A glutamate, charged and hungry for hydrogen bonds, shares the strands of this binding site with greasy isoleucine, valine and methionine side chains, while helices supply much of the remaining surface. The target is an antibiotic biosynthesis monooxygenase from an Oscillospiraceae bacterium, possibly one domain of it, and the binder is a nanobody. Every structure and every effect on binding here is computed from a model of the interface, with nothing measured.

The target reads: MSEVKNIHKKGDNIMTPYTIYVIYSCIPGKREAFLQAMADAGIAEKVRAEDGCIFYDYYIPLDNDNDILLLEKWESKEHQQKHCEQPHMALLRSMKPEYVADGRMGEFKLL

The starting nanobody reads: DVQLQASGGGSVQAGGSLRLSCVASQNLYPDYPLGWYRQVPGSQRERVALISDEGTKYAGSVEGRFTISRDNAKNSIYLQMNNLKPEDSAVYYCRADLYAVYWGQGTQVTVSS

Modelled complex:
Amino acid sequence: MSEVKNIHKKGDNIMTPYTIYVIYSCIPGKREAFLQAMADAGIAEKVRAEDGCIFYDYYIPLDNDNDILLLEKWESKEHQQKHCEQPHMALLRSMKPEYVADGRMGEFKLL
Amino acid sequence: DVQLQASGGGSVQAGGSLRLSCVASQNLYPDYPLGWYRQVPGSQRERVALISDEGTKYAGSVEGRFTISRDNAKNSIYLQMNNLKPEDSAVYYCRADLYAVYWGQGTQVTVSS
């Protein structure tokens, strides 16, 4: 009995979960307002409802008043790419100039 | 991974004009907020102009004198600066908001009285 042979593979990450982080460095004094604006717009709830979203969670550093850590995991890189095209992501991008002084992202590799 | 290349700075006398340009290494889709910021030594970067789906916004100190525009076909944004004043002297940075925040390397504007 073999389960291995029927997996369809592409070279585009369909079979590999895709995990990323984003760090928002908010304008001083604006972190709580940014969190509230995202909550009011239902950003996290809409993202979590997207196809292929495994998790999408915000974290607050204990000793930093300006940063927000966002962790995301998707069933594939293709799912995350489609996520970037959603209307609620355009809304989120429109908020950033009012709240976010800087931001960076990276990905985690599975070992 | 987006790179922004800013150019067009220089020295002008008060009352003069300059046009700044910023070219992105990849597509700047219409819903990406794009902006120009400036910084003098010892201060934080301040937003000068913003262009987005909702239109344009300007700092009060430059309204009526500066115009931000974009050319999506060339992946470029511009800042037309007219009637320049000595207090406009700064390093000017372009910014794009995607997953991360991306900055150009800056271009110096110096306005002499």
């Amino acid at each position: 009995m073999s389960e291995v042979k029927n997996i369809h593979k592409k070279g585009d990450n369909i079979m590999t979960p895709y995990t990323i982080y984003v760090i928002y460095s908010c304008i001083p004094g604006k972190r709580e307002a940014f969190l509230q604006a995202m909550a009011d717009a239902g950003i996290a709830e809409k993202v979590r409802a997207e196809d292929g979203c495994i998790f999408y969670d915000y974290y607050i550093p204990l000793d930093n008043d300006n940063d927000i850590l966002l962790l995301e995991k998707w069933e594939s890189k293709e799912h995350q790419q489609k996520h970037c095209e959603q209307p609620h992501m355009a809304l989120l991008r429109s908020m950033k100039p009012e709240y976010v002084a800087d931001g960076r992202m990276g990905e985690f590799k599975l070992l | 991974d987006v790179q922004l290349q800013a150019s067009g700075g220089g020295s002008v006398q008060a009352g003069g004009s300059l046009r700044l340009s910023c070219v992105a290494s990849q597509n700047l889709y219409p819903d990406y907020p794009l902006g120009w910021y400036r910084q003098v030594p010892g201060s934080q970067r301040e937003r000068v102009a913003l262009i987005s789906d909702e239109g344009t916004k300007y700092a009060g100190s430059v309204e009526g004198r500066f115009t931000i525009s974009r050319d999506n076909a060339k992946n470029s944004i511009y800042l037309q600066m007219n009637n320049l004043k000595p207090e406009d002297s700064a390093v000017y940075y372009c910014r794009a908001d995607l997953y991360a925040v991306y900055w150009g390397q800056g271009t110096q504007v110096t306005v002499s009285s």

Numbering runs sequentially along each chain, without an antibody scheme. Each mutant is made from the working design, the best so far, and compared with it.

What happens with Y32H and Y99S together? The binder's Y32, in CDR1, rests on target R93. Its Y99, in CDR3, nestles among target I20, V22, E72, H83, C84 and M105, hydrogen bonding to E72 and H83. Predicted binding is about unchanged, and the working design stays. H32 still meets R93, while S99 touches only M105. The contacts do not explain why so much loss costs so little.

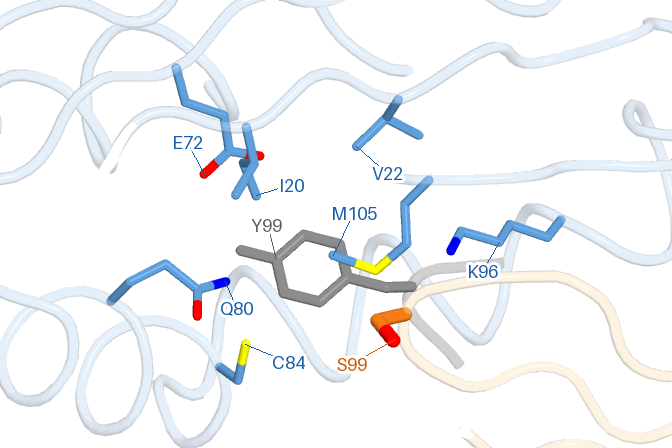
Y99S near target I20, V22, E72 and M105, with the old side chain gray, the new one orange and target residues blue. Here and below, any dashes link polar atoms that lie close in one sampled model; some don't hold up in repeat predictions, and the text doesn't count them.

How about D31T with A100H? The binder's D31, in CDR1, touches target A90 and forms a salt bridge with R93, while its A100, in CDR3, lies against target R104. The pair is predicted to weaken binding. T31 only grazes R93, H100 meets target M105 instead of R104, and the backbone hydrogen bond from binder V101 to target G103 disappears. Either mutation could be responsible.

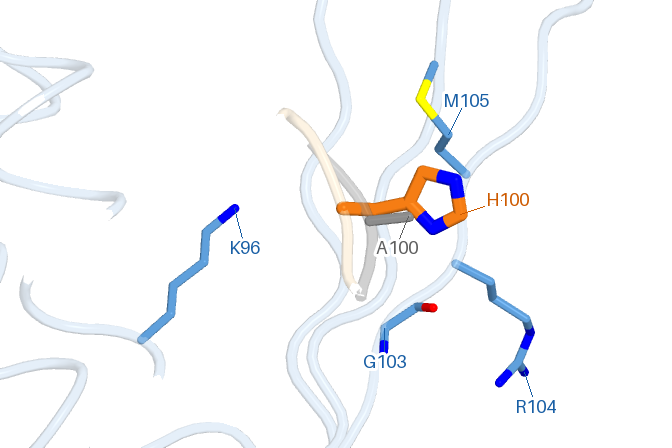
A100H beside target G103, R104 and M105.

What does D97Y do? The binder's D97 is a short, acidic CDR3 residue lying against target P97. This mutant is expected to be a much weaker binder. No reliable pose emerges, so we can only suspect that the ring is too bulky here, or that the carboxylate is missed.

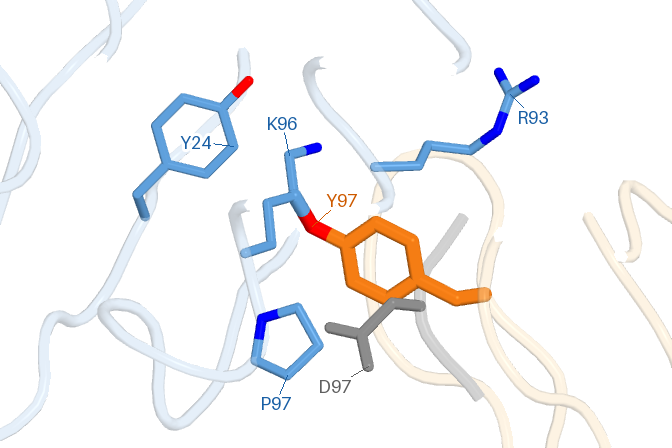
D97Y with target R93, K96 and P97.

What if we remove just a hydroxyl, with Y99F? The binder's tyrosine combines hydrophobic packing with hydrogen bonds to target E72 and H83. The mutation is predicted to weaken binding sharply, and the complex has no dependable pose. Perhaps a large ring beside E72 needs a polar tip to satisfy the glutamate, a problem the small serine could have avoided.

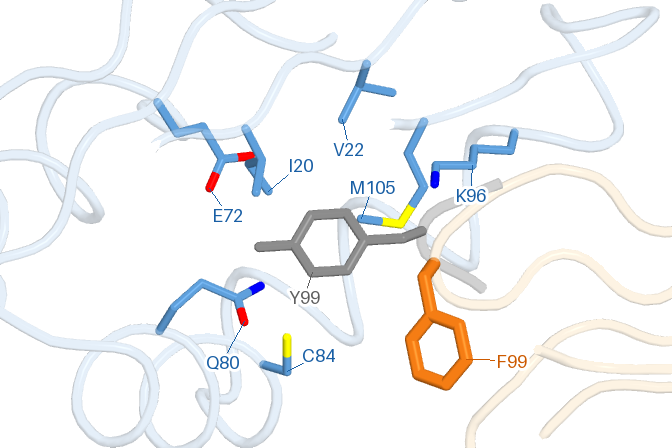
Y99F overlaid on the working design's pose, among target I20, V22, E72 and C84.

How does D31E fare? It lengthens by one carbon the binder aspartate that touches target A90 and pairs with R93. We expect a weaker binder. Despite keeping the charge, E31 hardly reaches R93, and binder Y99 stops packing against target E72. Negative charge alone apparently does not secure the salt bridge.

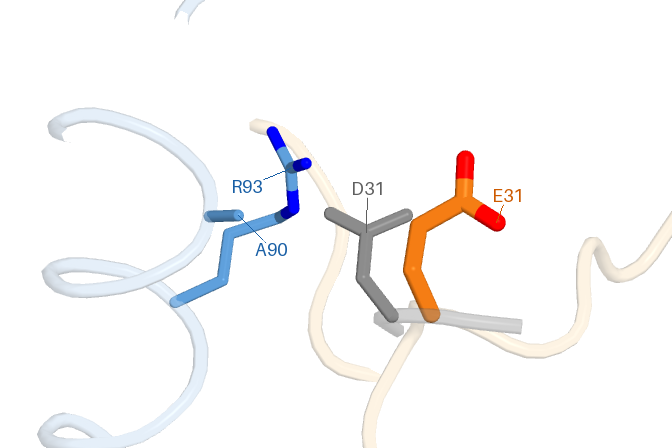
D31E next to target A90 and R93.

And the swap of one base for another, R95K? The binder's R95, in CDR3, hydrogen bonds to the backbone of target V100 and A101. Lysine is predicted to weaken binding greatly, leaving no trustworthy pose. Arginine's broad guanidinium can reach neighboring carbonyls at once, which lysine's single amino group probably cannot match.

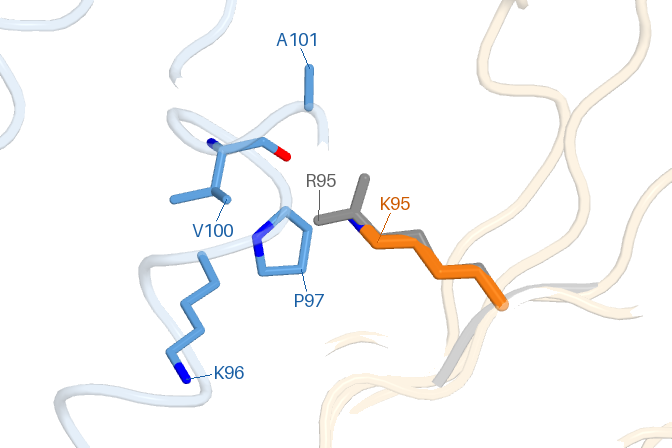
R95K overlaid on the working design's pose, near target K96, P97, V100 and A101.

What about a small, neutral residue against target P97, where the binder's aspartate sits, through D97T? Much weaker binding is predicted, again without a reliable pose. Bulk alone therefore seems an insufficient explanation for the tyrosine result. Aspartate's charge or its particular shape may matter.

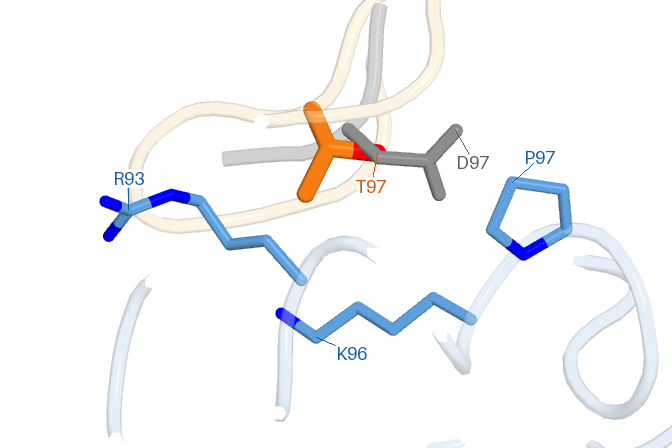
D97T overlaid on the working design's pose, with target R93, K96 and P97.

What follows from L98G? The binder's L98, in CDR3, engages the target only through a backbone hydrogen bond to K96. The mutation is predicted to strengthen binding, and this mutant becomes the working design. G98 keeps the same bond, so the contacts offer no direct explanation. Shedding an idle side chain may let the loop settle more comfortably.

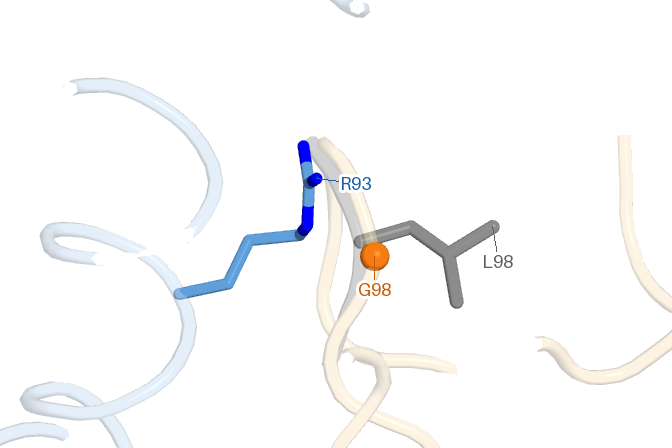
L98G near target R93.

Now what of G98Q with Y99E? The binder's G98 bonds to target K96 through its backbone, and Y99 occupies the pocket around target E72, now also touching M89. The result is expected to be a far weaker binder, and no convincing pose is found. A glutamate facing E72 would plausibly be repelled, though the glutamine may contribute too.

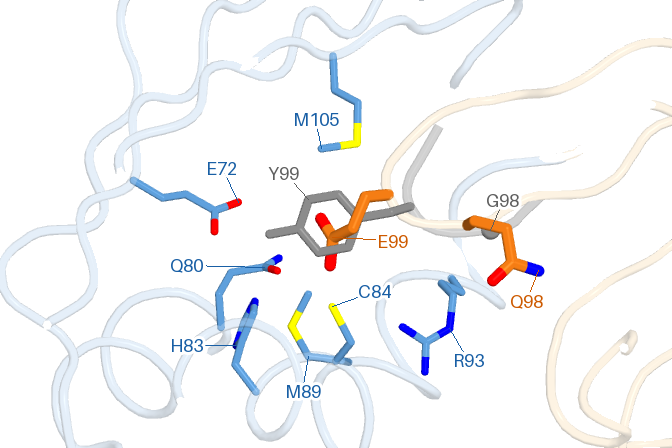
G98Q and Y99E with target E72, H83, C84, R93 and M105.

Where does D31F take us? In the working design, binder D31 makes its salt bridge to target R93. Predicted binding hardly moves, and the mutation is not kept. F31 merely brushes R93, so the bridge appears dispensable in this setting. Why glutamate fared worse in the earlier design is unclear from these contacts.

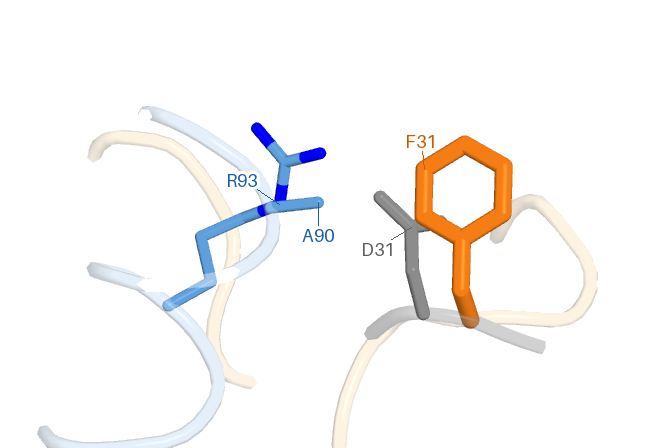
D31F beside target A90 and R93.

What does A100I bring? The binder's alanine offers just a methyl group to target R104. Isoleucine is predicted to strengthen binding, and it joins the working design. It spreads across target G103, R104 and M105, and that wider nonpolar contact probably outweighs the loss of binder V101's backbone bond to G103. Binder Y99 also shifts, gaining a hydrogen bond to target Q80 while losing its packing on E72 and H83.

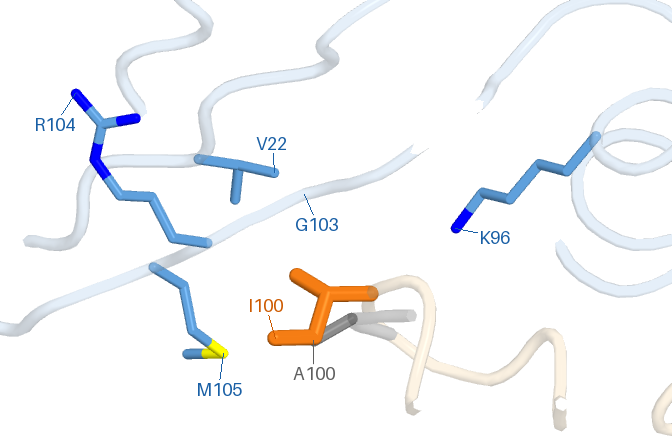
A100I against target G103, R104 and M105.

What if G98A adds a methyl to the binder glycine whose backbone bonds to target K96? The prediction is essentially level, so glycine stays. A98 preserves the bond, although binder Y99 loses touch with target I20 and Q80. Smallness, more than any special flexibility of glycine, seems to suit this position.

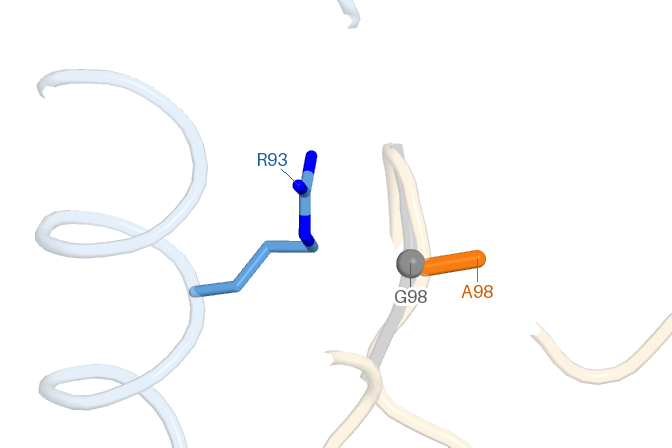
G98A near target R93.

How do Y29F and Y32T act together in CDR1? The binder's Y29 has no steady contact with the target, while Y32 leans on target R93. This mutant is expected to be a stronger binder, and both mutations are carried forward. F29 lies against target C84, E85 and R93, T32 only skims R93, and binder Y99 trades its Q80 bond for packing on target E72, H83 and M89. The smaller threonine may make room for the phenyl ring, but neither mutation is tested alone.

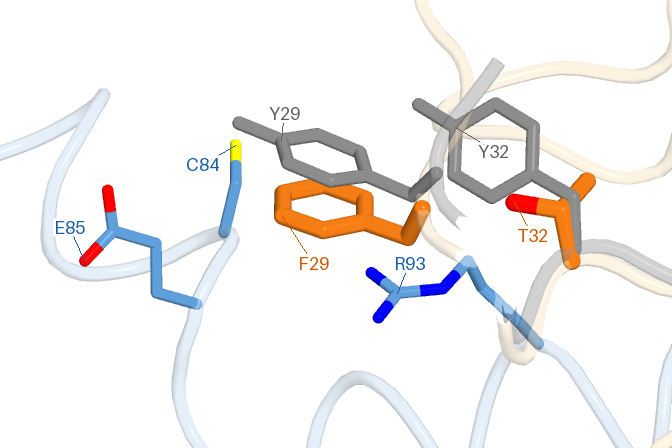
Y29F and Y32T with target C84, E85 and R93.

What comes of F29S with I100G? The binder's F29 covers target C84, E85 and R93, and its I100 covers target G103 through M105. The pair is predicted to weaken binding severely. S29 scarcely meets R93, G100 makes only glancing contact with target K96 and M105, and binder R95 and W103 change hydrogen bond partners. Lost packing is the likely cause, though we cannot divide it between the positions.

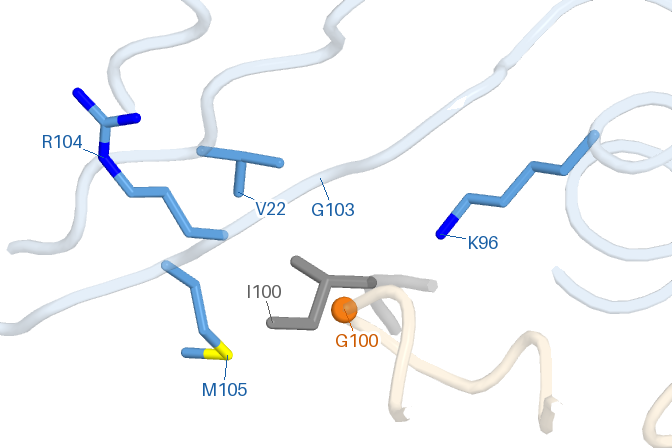
I100G near target K96, G103, R104 and M105.

And P33A? The binder's proline, in CDR1, sits against target R93 and P97. Alanine is predicted to weaken binding. It lets go of R93 and barely reaches P97, suggesting that the proline ring supplies useful surface and perhaps also stiffens the loop.

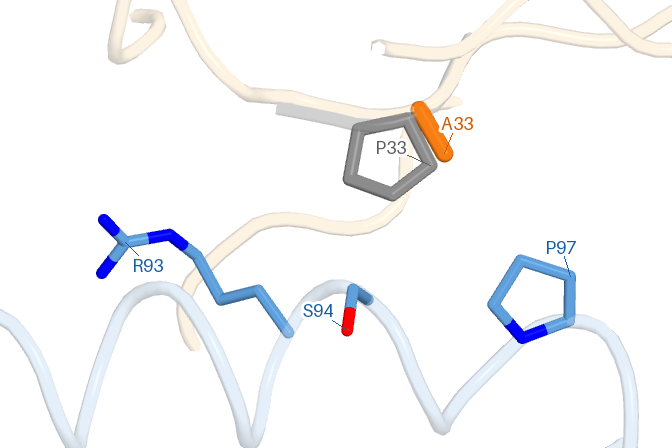
P33A beside target R93, S94 and P97.

What does a longer, neutral amide do in D97Q? The binder's aspartate now lies against both target K96 and P97. A far weaker binder is expected. Q97 keeps those contacts and adds target R93, but binder R95 and G98 lose their hydrogen bonds to target K96. Aspartate may hold CDR3 in the arrangement those bonds require, helped by its charge near the lysine.

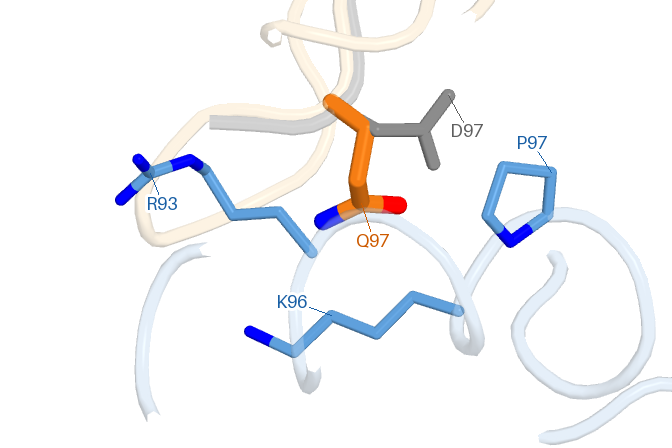
D97Q with target R93, K96 and P97.

What about V101T, which keeps the branched shape and adds a hydroxyl? The binder's V101, in CDR3, touches target V100 and D102. Predicted binding stays much the same, and valine remains. T101 packs against target D102 and G103, hydrogen bonding to the G103 backbone through both its own backbone and its side chain. These bonds may only repay the cost of taking a hydroxyl out of water.

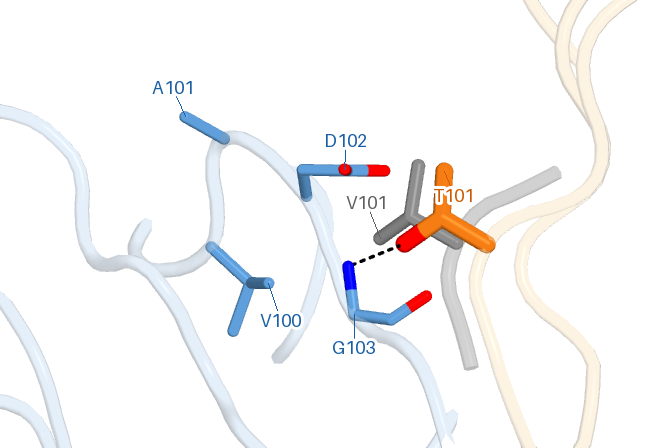
V101T along target V100, A101, D102 and G103.

How does D97Y behave in the present working design, where the binder's aspartate meets target K96 and P97? It is predicted to weaken binding greatly here as well. This time there is a pose, with Y97 touching both residues, but binder R95 abandons the backbone of target K96 and V100 for A101. As with glutamine, the damage seems to come through disturbed neighbors.

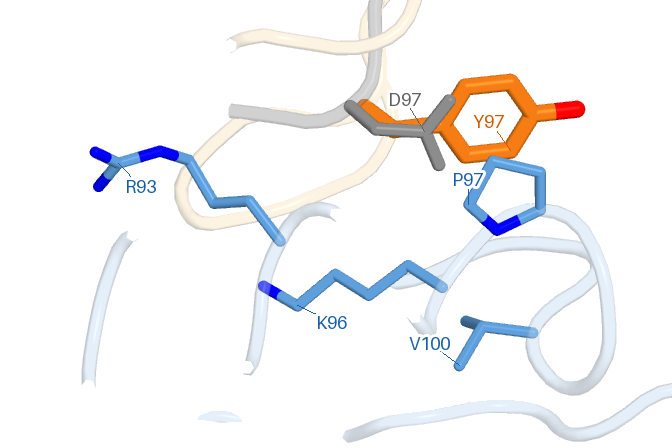
D97Y among target R93, K96, P97 and V100.

The best design overall carries Y29F, Y32T, L98G and A100I. It is expected to be a much stronger binder than the starting nanobody, and its interface is modelled with confidence.

Its sequence is: DVQLQASGGGSVQAGGSLRLSCVASQNLFPDTPLGWYRQVPGSQRERVALISDEGTKYAGSVEGRFTISRDNAKNSIYLQMNNLKPEDSAVYYCRADGYIVYWGQGTQVTVSS

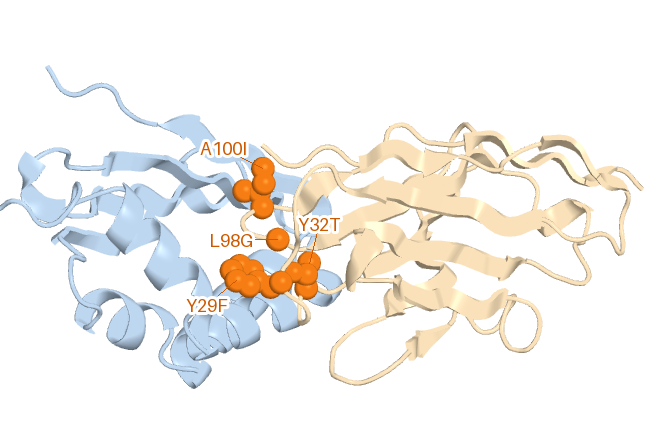
The whole final complex, with the target pale blue, the binder pale orange and the side chains that differ from the start as orange spheres.

So what does this target want? The predictions favor a CDR3 with arginine at 95 to bond to the target backbone, aspartate at 97 beside target K96 and P97, and a small residue at 98. They favor isoleucine at binder position 100, covering target G103 through M105. At binder position 99, tyrosine offers both packing and a polar tip for target E72 and H83, although serine is tolerated alongside Y32H. In CDR1, they favor proline at 33 and the combination of F29 with T32, which sets a ring against target C84, E85 and R93.

Binder position 101 accepts valine or threonine, and 31 accepts aspartate or phenylalanine. The predictions argue against replacing binder D97, against lysine at 95, phenylalanine at 99, glutamate at 31 and alanine at 33, and against stripping 29 and 100 together. They also disfavor the pairs G98Q with Y99E and D31T with A100H. Even a conservative swap can be costly here when it removes the group that makes the hydrogen bonds.